Interviewer: The target is human neutrophil activating peptide 2 variant: DSDLYAELRCLCIKTTSGIHPKNIQSLEVIGKGTHCNQVEVIATLKDGRKICLDPDAPRIKKIVQKKLAGDESAD

The starting nanobody, numbered sequentially like the target, is: QVQLVESGGGLVQPGGSLRLSCAASGFTFSSSLMAWFRQAPGKEREGVSWLDSDGSVATYVDSVKDRFTISRHNANNTVYLQMNMLKPEDTAIYYCAAREGDYGYKGESNFAYWGQGTQVTVSS

Modelled complex:
Amino acid sequence: DSDLYAELRCLCIKTTSGIHPKNIQSLEVIGKGTHCNQVEVIATLKDGRKICLDPDAPRIKKIVQKKLAGDESAD
Amino acid sequence: QVQLVESGGGLVQPGGSLRLSCAASGFTFSSSLMAWFRQAPGKEREGVSWLDSDGSVATYVDSVKDRFTISRHNANNTVYLQMNMLKPEDTAIYYCAAREGDYGYKGESNFAYWGQGTQVTVSS
């Protein structure tokens, strides 16, 4: 039972894997830390709203990998 | 036209109970994330409880855990907050909030629809 840390301080209640990548303006992968004992993937949509994505879903892993590959352009 | 109308607030002594209701219309309630927020005098509005669209996942801020229960009745487009063991620090304006879709981010900015609020005052 880890509900104390996860529920109190995590930013996400529930996650989804049903998102079109074209609607995502940015992705944030937040690792485990003092606020939350699980990984969180938060997408900011082009309309400015934030949603939570399931970090363990294969579709979400592909979206994150695609975003990282597309964001690999170095300055 | 979206409406969220809270009711059930009032004055209550410490240790007492209140049940808040929020009647919703103008959007698809059964697929919406519902939440209660509160704002105490001089403080920023804070989340209190969140409930997913079918009522299966409820989350609470730690200070109200085990005292407050969020529930919903989708056939009646109503969300509830049962508040037990009330304390003076629970004094606030309580707001019902909604977002179509069930994407789980707790932050206030995720909620598009808001009620006008109902006052809860806990004092002896």

Designer: Every structure and binding outcome here is a computer prediction, not a measurement.

Interviewer: What does Y105H do in the nanobody's CDR3?

Designer: Predicted binding is reduced. It trades tyrosine for a smaller, more polar ring, but neither this variant nor the start is placed reliably on the target, so contacts cannot say why.

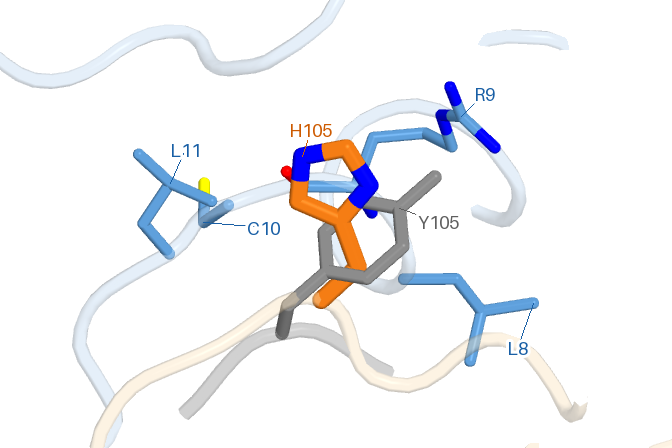
Y105H beside target L8, R9, C10 and L11, with the old binder overlaid on the new pose, the old side chain gray, the new one orange and target residues blue. Only one of the repeated predictions is pictured each time, with dashes for its possible hydrogen bonds; the text goes by what most predictions agree on, which may be fewer bonds.

Interviewer: And G104K, next door?

Designer: It scores below the start. Lysine adds length and positive charge where glycine allows a flexible backbone, though with the pose still uncertain I cannot blame either.

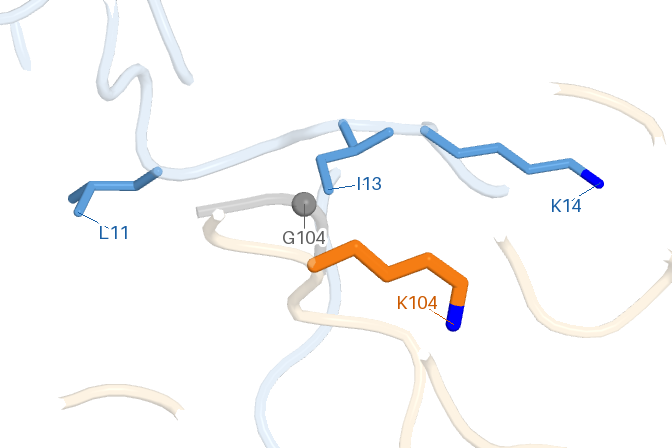
G104K near target L11, I13 and K14, with the old binder overlaid on the new pose.

Interviewer: How does L33T/N110R fare?

Designer: The calculation disfavors it. A CDR1 leucine becomes smaller and polar while CDR3 gains a positive charge. Their effects cannot be separated, and no dependable pose emerges.

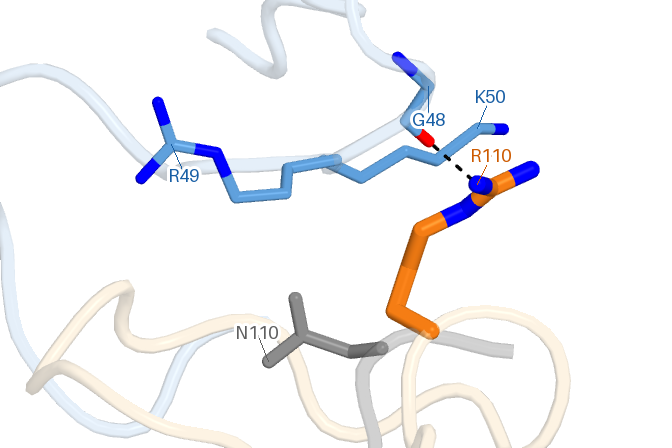
N110R near target G48, R49 and K50.

Interviewer: What about Y105D/N110E?

Designer: Predicted binding is reduced against the start. CDR3 loses an aromatic ring and gains two acids, which might seem to suit a lysine-rich target, but the binder's placement remains unresolved.

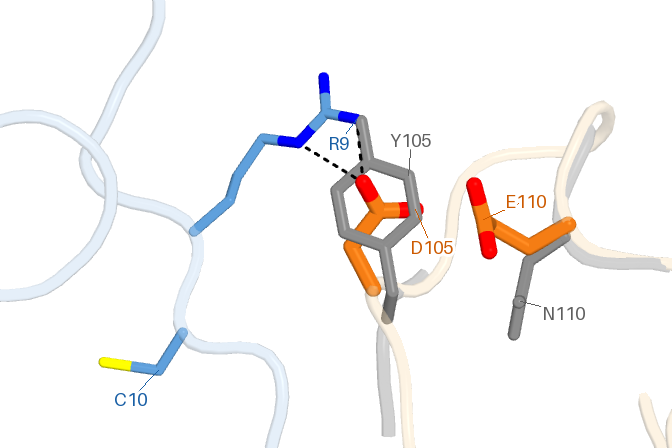
Y105D/N110E near target R9 and C10, with the old binder overlaid on the new pose.

Interviewer: What happens with G104Y?

Designer: Predicted binding is essentially unchanged. The large ring brings no evident cost and no trustworthy pose, so the start remains the best design so far.

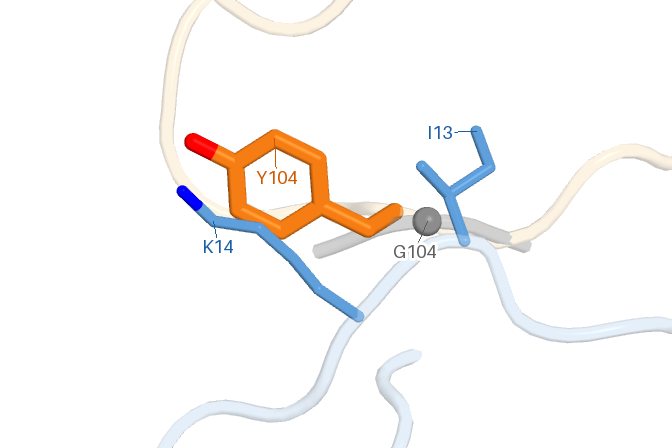
G104Y near target I13 and K14.

Interviewer: And D102W, also in CDR3?

Designer: That scores below the start. It replaces a small acid with a bulky aromatic, but there are no reliable contacts to interpret.

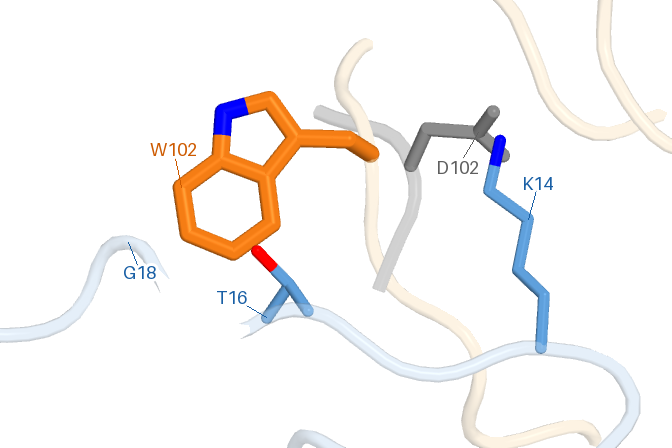
D102W near target K14, T16 and G18.

Interviewer: How about G104L?

Designer: The calculation disfavors it, and the pose stays uncertain. Since the larger tyrosine is roughly neutral here, size alone cannot explain the leucine and lysine results.

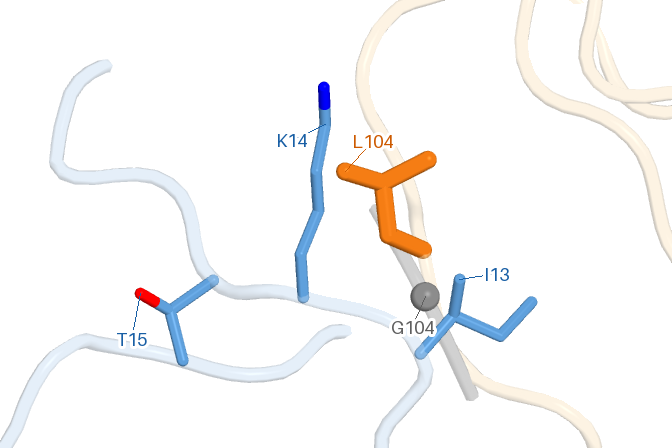
G104L near target I13, K14 and T15.

Interviewer: What does L33Y do on its own?

Designer: It reduces predicted binding. CDR1 gains a ring and a hydroxyl, yet the model still cannot settle where the binder sits, leaving the cause unknown.

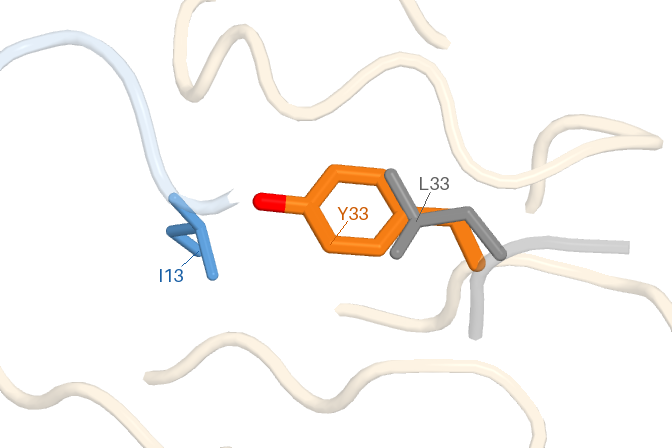
L33Y near target I13.

Interviewer: The next step is S53A/E100D. How does it compare?

Designer: Predicted binding is greatly improved, and this becomes the best design so far. A53 drops a hydroxyl from CDR2, and D100 shortens an acid in CDR3. A defined pose now appears, but neither residue touches the target consistently, so their contacts don't explain the gain. They may help shape the loops, and neither can take the credit alone.

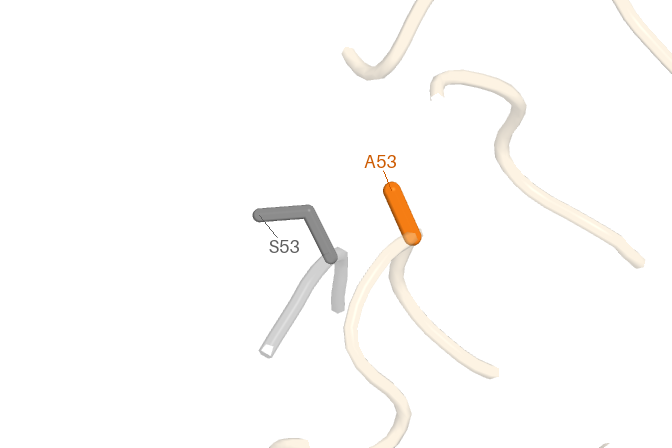
S53A, with no target residue close enough to be drawn.

Interviewer: Building on that, what does Y103K do?

Designer: It scores far below the best design so far. The binder's Y103, in CDR3, lies against target R49 and I51, hydrogen bonds to R49 and pairs its backbone with that of target C52. With lysine, the pose becomes unreliable. The ring probably fits this strand surface, while a positive charge beside R49 may be repelled.

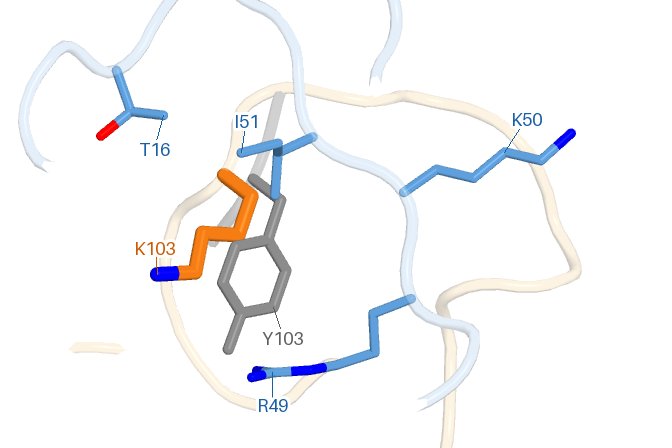
Y103K near target T16, R49, K50 and I51.

Interviewer: And D52E, in CDR2?

Designer: The calculation strongly disfavors it. The binder's D52 rests against target K14 and forms a salt bridge with it, whereas the glutamate variant has no settled pose. The charge is the same, so I infer that the extra carbon disturbs the pairing or the loop around it.

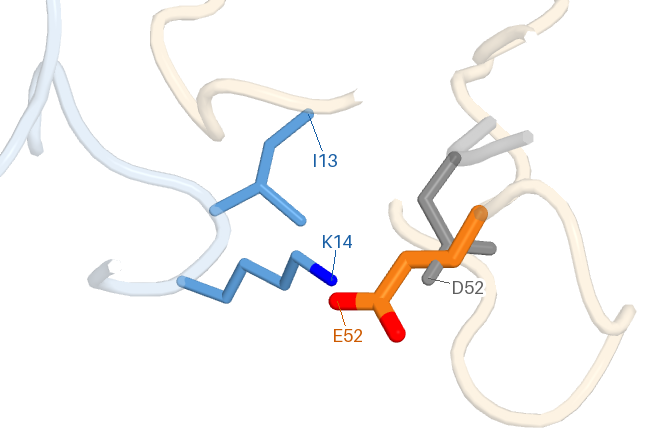
D52E near target I13 and K14.

Interviewer: What comes of K106S, in CDR3?

Designer: Predicted binding is improved, and the mutation is carried forward. The binder's K106 lies along target C10, L11, C12 and I13, hydrogen bonding to the C10 backbone and pairing backbones with L11. Serine keeps that pairing, adds a side-chain bond to the L11 backbone, and bonds to target R9 through both side chain and backbone.

The pose shifts too. Binder W50 now meets target R9 and I13, and binder Y105 hydrogen bonds to target D3, while binder N110 no longer rests against target K50. A small, neutral hydroxyl probably fits this loop better than a long positive side chain near R9.

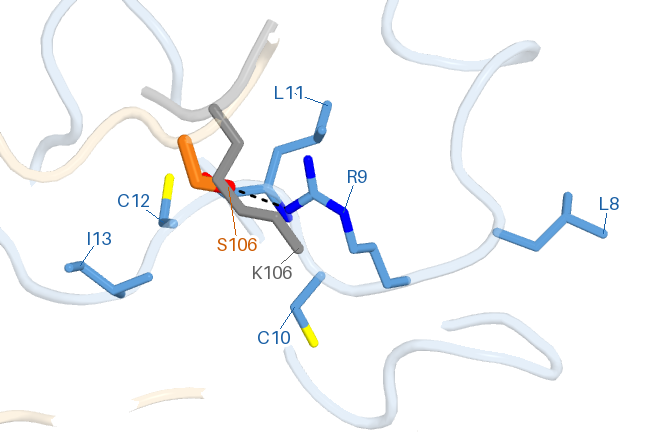
K106S beside the target stretch from L8 to I13.

Interviewer: How does L33A/Y105V do?

Designer: Predicted binding is sharply reduced, and the model loses a clear pose. The binder's L33 only grazes target I13. Its Y105 contacts target D3, L11, I42, K50 and C52, a broad patch that valine is probably too short to cover. That makes Y105V the likelier cause, but this step doesn't isolate it.

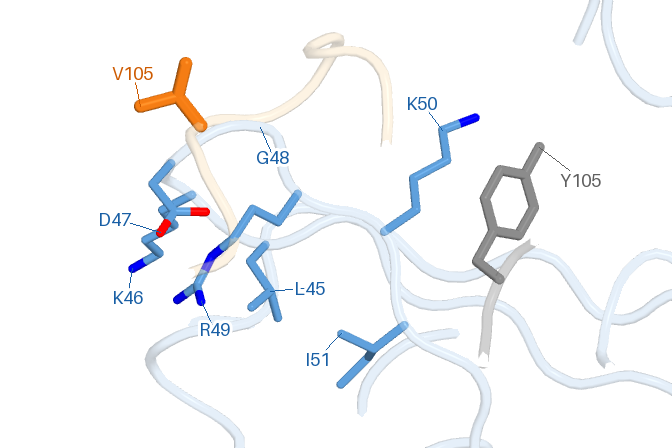
Y105V near target residues L45 to I51, with the variant overlaid on the earlier design's pose.

Interviewer: What about S106W?

Designer: It scores far below the serine design, with no reliable placement. Tryptophan removes the hydroxyl that bonds to target R9 and the L11 backbone, and its rigid bulk may crowd the loop. Serine outscores both lysine and tryptophan, which suggests a preference for a small polar residue.

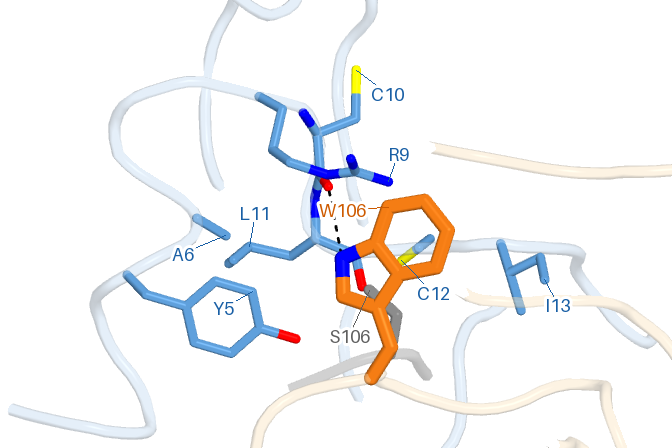
S106W near target Y5, A6 and residues R9 to I13.

Interviewer: And R99D, at the base of CDR3?

Designer: The calculation favors it, making this the best design so far. The binder's R99 sits against target R49, positive beside positive, while aspartate forms a salt bridge with that arginine. Turning likely repulsion into attraction is a plausible reason for the gain. Elsewhere, binder N110 settles back against target K50, and binder S106 gains contact with target I13 while losing its backbone bond to R9.

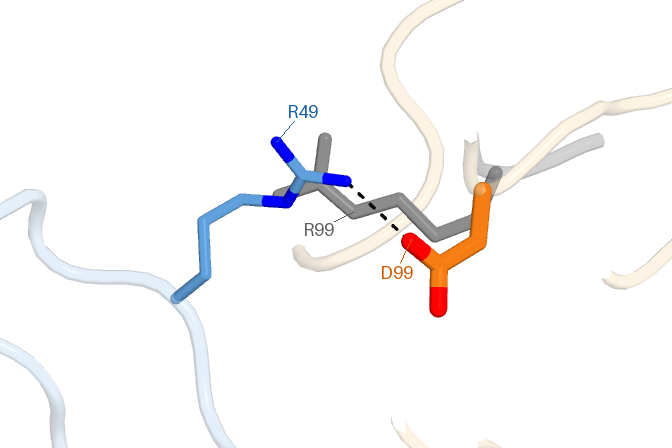
R99D beside target R49.

Interviewer: What does N110E do in this design?

Designer: Predicted binding is greatly reduced, so asparagine stays. The binder's N110 lies against target K50 and hydrogen bonds to its backbone, and with glutamate the pose is no longer dependable. An acid near lysine sounds attractive, but glutamate is longer and cannot donate a hydrogen bond as an amide can, which may matter more here.

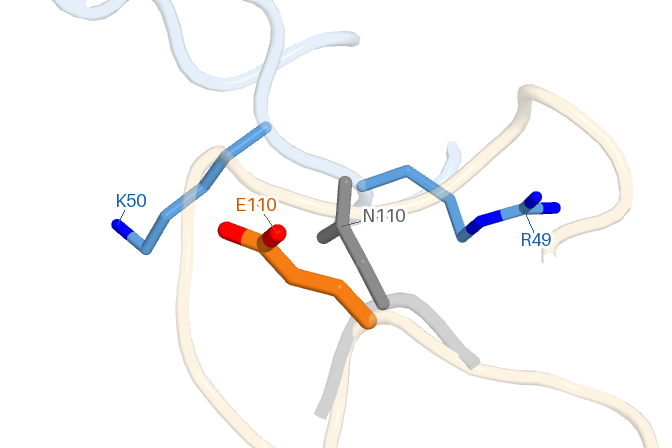
N110E near target R49 and K50, with the variant overlaid on the earlier design's pose.

Interviewer: Which design is best overall?

Designer: The one carrying S53A/R99D/E100D/K106S. It scores far above the start, with moderate confidence in its predicted interface.

Its sequence is: QVQLVESGGGLVQPGGSLRLSCAASGFTFSSSLMAWFRQAPGKEREGVSWLDADGSVATYVDSVKDRFTISRHNANNTVYLQMNMLKPEDTAIYYCAADDGDYGYSGESNFAYWGQGTQVTVSS

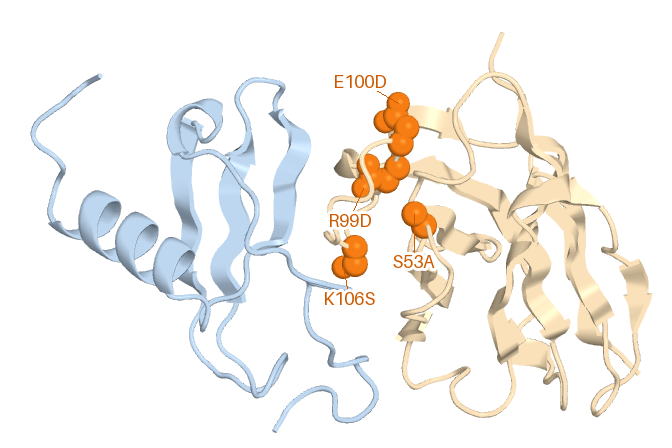
The whole final complex, with the target pale blue, the binder pale orange and side chains that differ from the start as orange spheres.

Interviewer: So what does this target want from a binder?

Designer: The predictions favor a CDR3 that runs along the target's backbone, with binder Y103 pairing with target C52, G104 with I13 and S106 with L11. They favor large rings at binder positions 103 and 105, the first covering target L45, R49 and I51, the second L11, I42, K50 and C52. From CDR2, W50, V57 and T59 gather around target I13.

Short acids meet the target's positive charges: in the final model, binder D99 and D100 form salt bridges with R49, and D52 and D102 with K14. Position 106 appears to want a small hydroxyl, and 110 a neutral amide that bonds to the target's K50 backbone. A53 and D100 are worth keeping together, since their joint gain is unexplained.

The calculation disfavors positive binder residues facing target R49, long or bulky side chains at 106, and probably small ones at 105. Negative charge alone is not enough, because glutamate at either 52 or 110 greatly reduces predicted binding.